Q: What are the starting molecules, and how does the design sit?

A: The target is an Sm domain-containing protein from the Asgard group, possibly just one domain of it. The binder is an antibody Fv with no confidently predicted position on it. All structures and binding outcomes here come from computation rather than measurement.

Q: How are residues named in these sequences?

Target: MPIKALEQQLNDIVSIKLKDQRIFRGRLTRCDMYMNLTLVDAEELEEENTKAKYGQVLIRGNNILWIQIPE

Starting design: VH: QVQLVESGGGVVQPGRSLRLSCAASGFTFSDYGMHWVRQAPGKGLEWVAVMMYDGGEKDYVDSVKGRFTISRDNSKNTLYLQMNRLRAEDTAVYYCAREELNDIGVPDVYTSDGLGVWGQGTTVTVSS VL: DIQMTQSPSSLSASVGDRVTITCRASQGIYNDLGWYQQKPGKAPKRLIYAASSLASGVPSRFSGSGSGTEFTLTISSVQPEDFVTYYCLQYLNTPYTFGGGTKVEIK

A: H: and L: mark the antibody's heavy and light chains, and unprefixed residues are the target's. Numbering runs sequentially along each chain. Each mutant is built on and compared with the incumbent, the best design so far.

Q: What does H:V109I do in CDR-H3, where the valine has no reliable contacts?

A: It is predicted to impair binding. The antibody's placement remains uncertain, so no contact explains the loss.

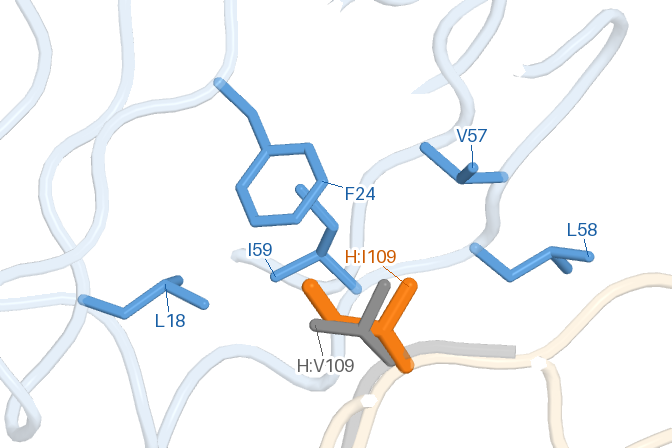
H:V109I near Phe24, Val57 and Ile59, with the old side chain gray, the new one orange and target residues blue. Only one of the repeated predictions is pictured each time, with dashes for its possible hydrogen bonds; only those that persist from model to model count as bonds in the text.

Q: And H:I104F, in the same loop and also without known partners?

A: This mutant is less likely to bind, by the model. With no dependable pose, the reason is unclear, and the starting design stays the incumbent.

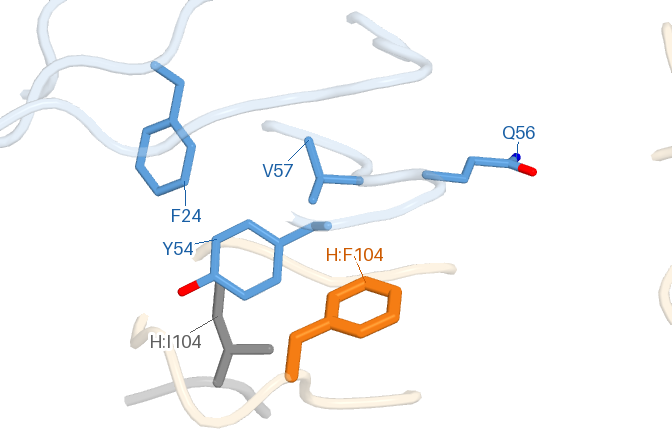
H:I104F near Phe24 and Tyr54.

Q: H:Glu57 in CDR-H2 has no assignable contacts either. What about H:E57I?

A: The edit is computed to be highly favorable and is carried forward. A confident pose appears, with the isoleucine against Arg30, Asp32 and Asn36 on the target's strands. A branched hydrocarbon can probably rest on their nonpolar portions, whereas glutamate may be repelled by Asp32.

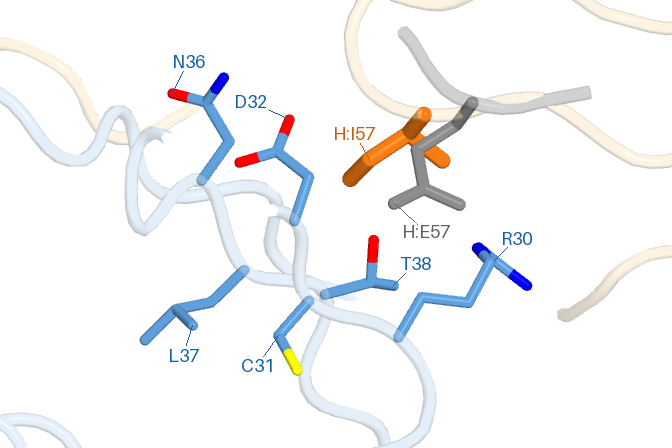
H:E57I with Arg30, Asp32 and Asn36.

Q: H:Pro107 in CDR-H3 grazes Leu18 and Asp20. How does H:P107S fare?

A: Predicted binding is essentially unchanged, so proline stays. The serine's backbone hydrogen-bonds to Asn63, and H:Asp59 gains a salt bridge with Arg30, without net benefit.

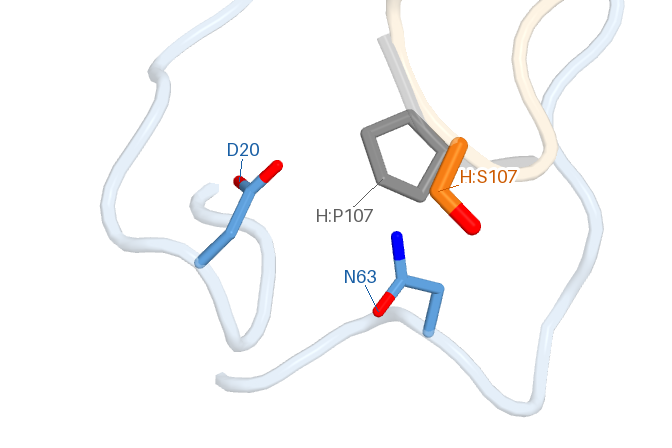
H:P107S with Asp20 and Asn63.

Q: What about L:T94S in CDR-L3, where threonine hydrogen-bonds to Arg30?

A: It is computed to be neutral and is not kept. Serine makes the same bond, suggesting that threonine's methyl contributes little.

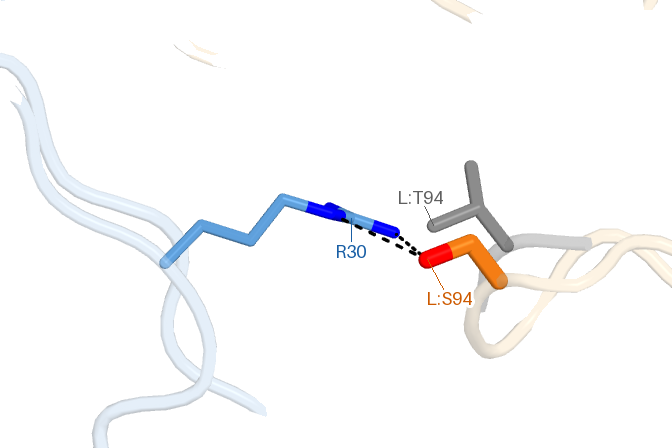
L:T94S with Arg30.

Q: H:Asp108 in CDR-H3 rests against Arg60 and Asn63, with a backbone-to-backbone hydrogen bond to Arg60. What happens with H:D108V?

A: The mutant is far less likely to bind, by the model, and is dropped. The antibody loses its defined position. Aspartate plausibly suits this polar, arginine-bearing loop, while valine removes the charge and may distort the bonded backbone.

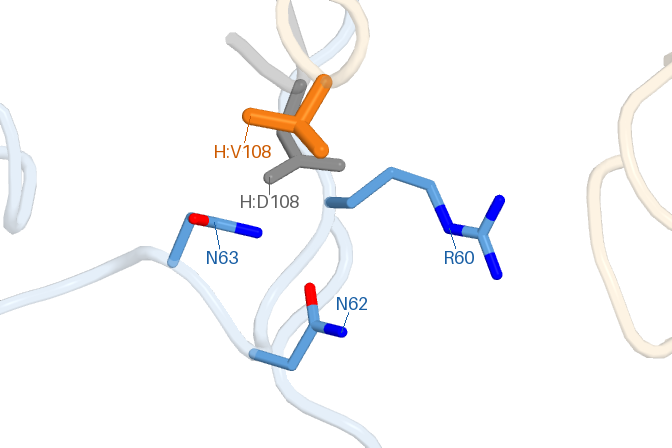
H:D108V with Arg60 and Asn63.

Q: And H:I57H, replacing the isoleucine that lies against Arg30, Asp32 and Asn36?

A: It is predicted to impair binding severely, so isoleucine remains. The pose becomes uncertain again. Since neither histidine nor glutamate supports it, this spot seems to prefer an aliphatic side chain to a polar one.

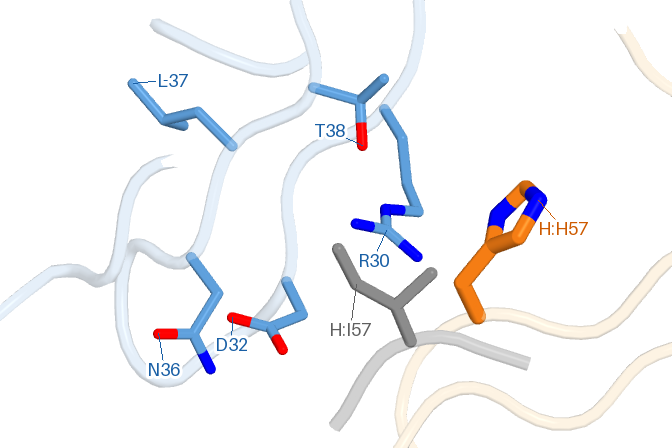
H:I57H with Arg30, Asp32 and Asn36.

Q: L:Leu92 in CDR-L3 contacts Gly55 and makes a backbone hydrogen bond to Gln56. What does L:L92M do?

A: A large improvement in binding is predicted, making this the incumbent. Methionine retains both contacts, and L:Tyr30 now leans on Tyr54. The unbranched side chain may fit more easily over the glycine and let CDR-L1 settle, though the contacts change little for such a gain.

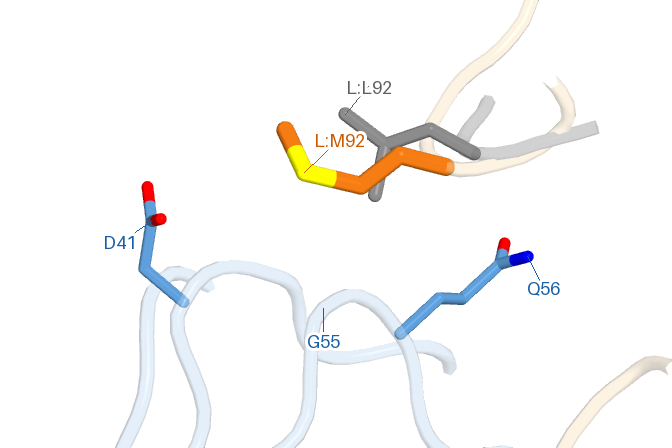
L:L92M with Gly55 and Gln56.

Q: In this incumbent, H:Val109 nestles against Phe24, Val57 and Ile59. How does H:V109I fare here?

A: It is computed to be strongly unfavorable and is discarded. Isoleucine keeps Phe24 and Ile59 but trades Val57 for Leu18. The hydrophobic patch appears to be sized for valine, so an extra carbon may shift the residue out of place.

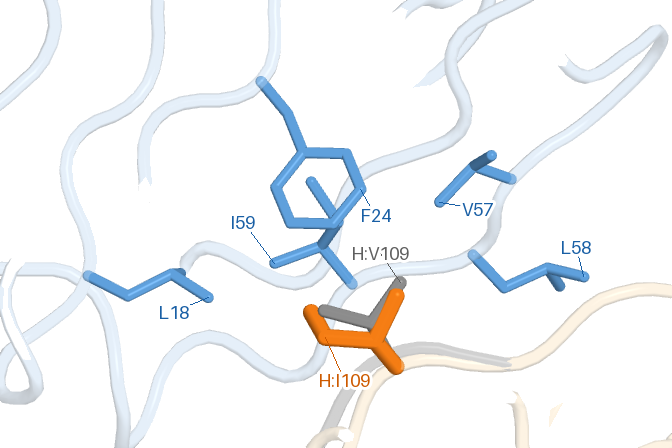
H:V109I with Leu18, Phe24, Val57 and Ile59.

Q: L:Asp32 in CDR-L1 only brushes Gly55 and Gln56. What about L:D32F?

A: By the model, this mutant is much less likely to bind, and aspartate stays. No reliable pose survives. A bulky ring probably cannot fit so near the target's backbone, and it offers no polar partner there.

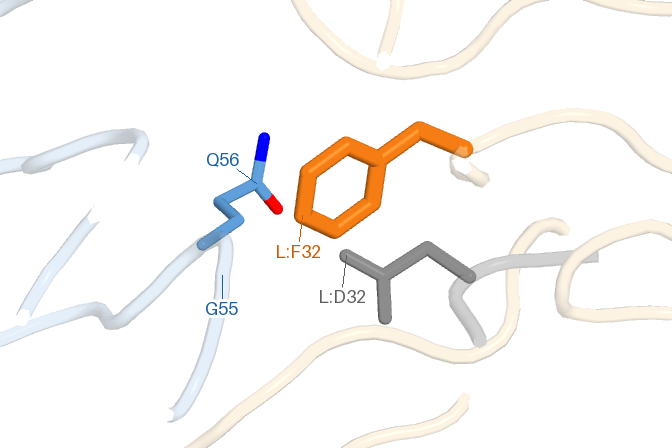
L:D32F with Gly55 and Gln56.

Q: What comes of H:Y53F in CDR-H2, where tyrosine lies against Arg60?

A: It is predicted to improve binding and joins the incumbent. Phenylalanine touches Leu58 as well as Arg60, and H:Tyr110 gains contact with Arg60. Removing the hydroxyl likely lets the ring sit more comfortably beside the leucine.

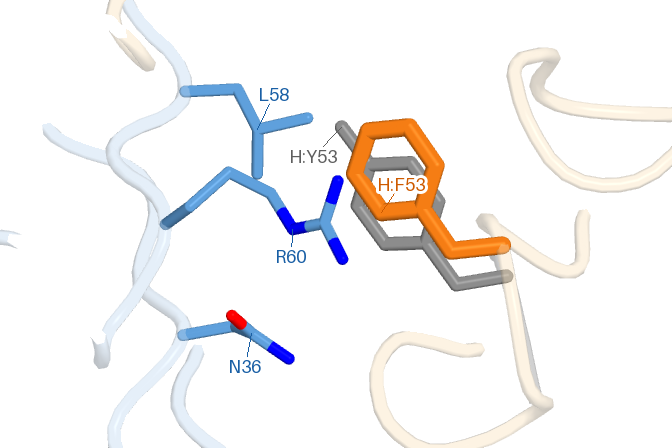
H:Y53F with Leu58 and Arg60.

Q: H:Pro107 now has a backbone hydrogen bond to Asn63. What does H:P107N change?

A: The model finds binding about equally likely, so the incumbent stands. The Asn63 bond persists. H:Ile104 gains a backbone hydrogen bond to Arg22 while H:Val106 loses contact with Arg22 and Phe24, changes that may cancel.

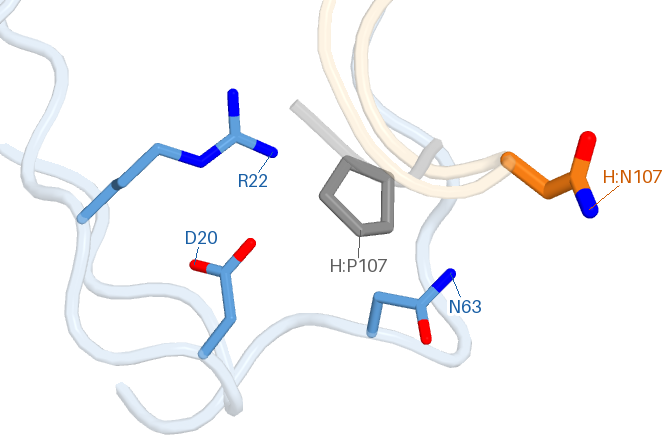
H:P107N with Arg22 and Asn63.

Q: Consider H:M52Q/H:P107N/L:Y91L. H:Met52 in CDR-H2 grazes Leu58, H:Pro107 has its Asn63 bond, and L:Tyr91 in CDR-L3 makes a backbone hydrogen bond to Gln56.

A: The combination is computed to be favorable, and all three edits carry forward. H:Gln52 sits against Leu58, H:Asn107 keeps the Asn63 bond, and L:Leu91 only skims Gln56. H:Ile104 and H:Val106 shift as before. H:Asp108 gives up its packing against Arg60 and forms a salt bridge with Arg22, though it also nears the like-charged Asp20. Since H:P107N alone is neutral, the gain probably involves the other edits, but neither is isolated.

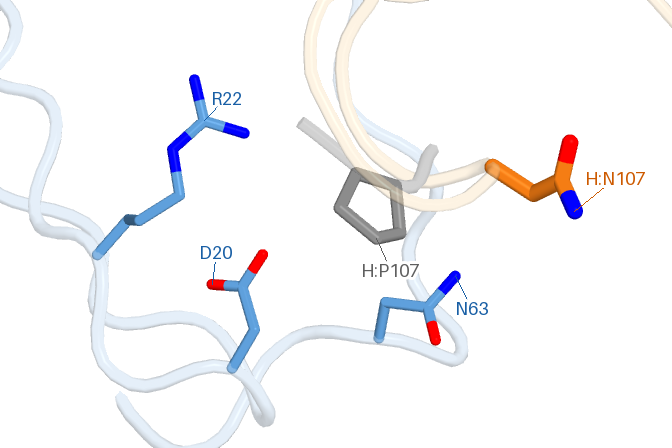
H:P107N, one of this mutant's edits, with Asp20, Arg22 and Asn63.

Q: What about H:V109M, with the valine still against Phe24, Val57 and Ile59?

A: It is predicted to impair binding sharply and is set aside. Methionine loses Ile59, H:Ile104 leaves Phe24, and L:Tyr96 loses its hydrogen bond to Arg30. New Arg30 contacts from H:Asp59 and L:Thr94 apparently cannot compensate. As with isoleucine, excess size is the likely problem.

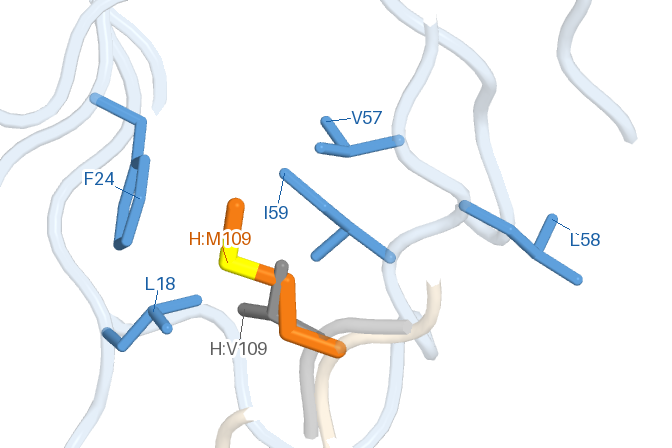
H:V109M with Phe24, Val57 and Ile59.

Q: And L:L91M, where leucine scarcely reaches Gln56?

A: Predicted binding holds about level, and leucine is retained. The backbone hydrogen bond to Gln56 returns, but it seems to add little.

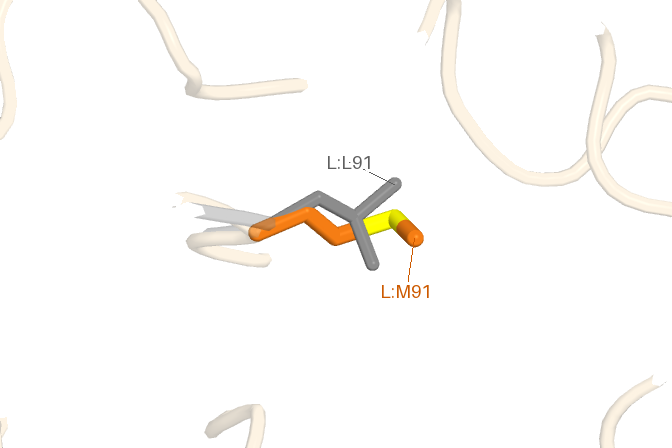
L:L91M, with no target residue near enough to be drawn.

Q: How does H:G55E/L:Y30S/L:Y96G fare? H:Gly55 in CDR-H2 brushes Asp32 and Tyr34. L:Tyr30 in CDR-L1 hydrogen-bonds to Asp41 and covers Tyr54 and Gly55, while L:Tyr96 in CDR-L3 hydrogen-bonds to Arg30 and Gln56.

A: Together the edits are computed to be very unfavorable, and none is kept. H:Glu55 and L:Gly96 have no lasting target contacts, and L:Ser30 just grazes Gly55. L:Asp32 also loses a hydrogen bond to the Gln56 backbone, and L:Asn93 leaves Val40. Removing both tyrosines probably strips away light-chain support, and glutamate near Asp32 may add repulsion, but the effects cannot be separated.

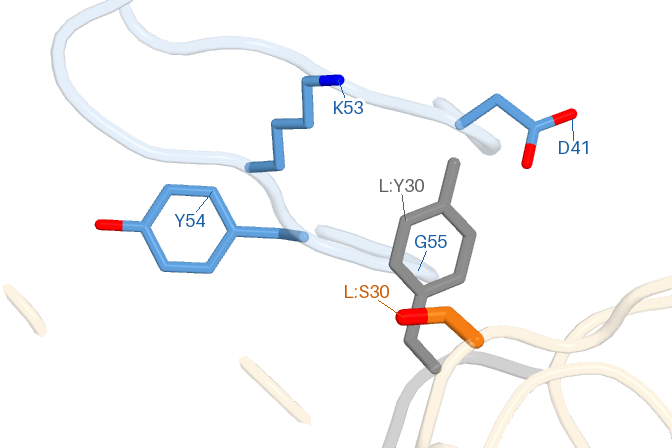
L:Y30S, one of this mutant's edits, with Asp41, Tyr54 and Gly55.

Q: Which design is best overall?

A: The one carrying H:M52Q/H:Y53F/H:E57I/H:P107N/L:Y91L/L:L92M. By the model, it is far more likely to bind than the starting design, and its interface is confidently placed.

Its sequences are: VH: QVQLVESGGGVVQPGRSLRLSCAASGFTFSDYGMHWVRQAPGKGLEWVAVMQFDGGIKDYVDSVKGRFTISRDNSKNTLYLQMNRLRAEDTAVYYCAREELNDIGVNDVYTSDGLGVWGQGTTVTVSS VL: DIQMTQSPSSLSASVGDRVTITCRASQGIYNDLGWYQQKPGKAPKRLIYAASSLASGVPSRFSGSGSGTEFTLTISSVQPEDFVTYYCLQLMNTPYTFGGGTKVEIK

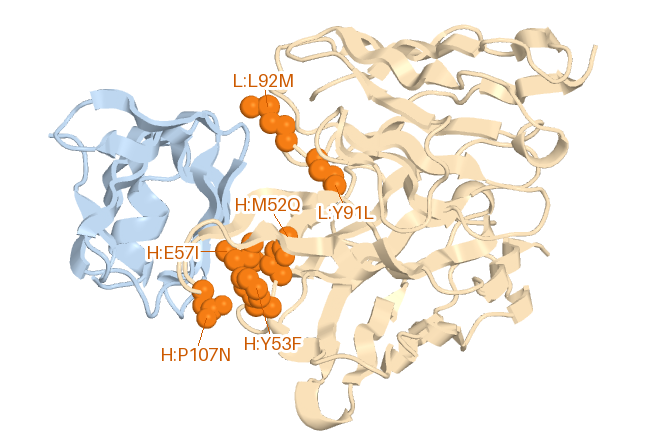
The whole final complex, with the target pale blue, the binder pale orange and side chains that differ from the start as orange spheres.

Q: What does this target want from a binder?

A: The predictions favor closely fitted nonpolar side chains on its strands, with polar contacts around them. H:Val109 fits the Phe24, Val57 and Ile59 patch, with H:Ile104 nearby on Phe24 and Tyr54. Aliphatic H:Ile57 suits the Arg30, Asp32 and Asn36 surface, aromatic H:Phe53 covers Leu58 and Arg60, and flexible L:Met92 lies over Gly55.

CDR-H3 also pairs backbone to backbone with the target, H:Tyr110 with Leu58 and H:Asp108 with Arg60, while that aspartate's charge meets Arg22. On the light chain, the predictions favor keeping small, polar L:Asp32 at the Gln56 backbone and, on the evidence of a combined mutant only, the hydrogen-bonding L:Tyr30 and L:Tyr96. H:Asn107, L:Leu91 and L:Thr94 sit at positions that tolerate the swaps tried.

The predictions argue against enlarging H:Val109, replacing H:Ile57 with a polar residue, or exchanging H:Asp108 or L:Asp32 for a hydrophobic one.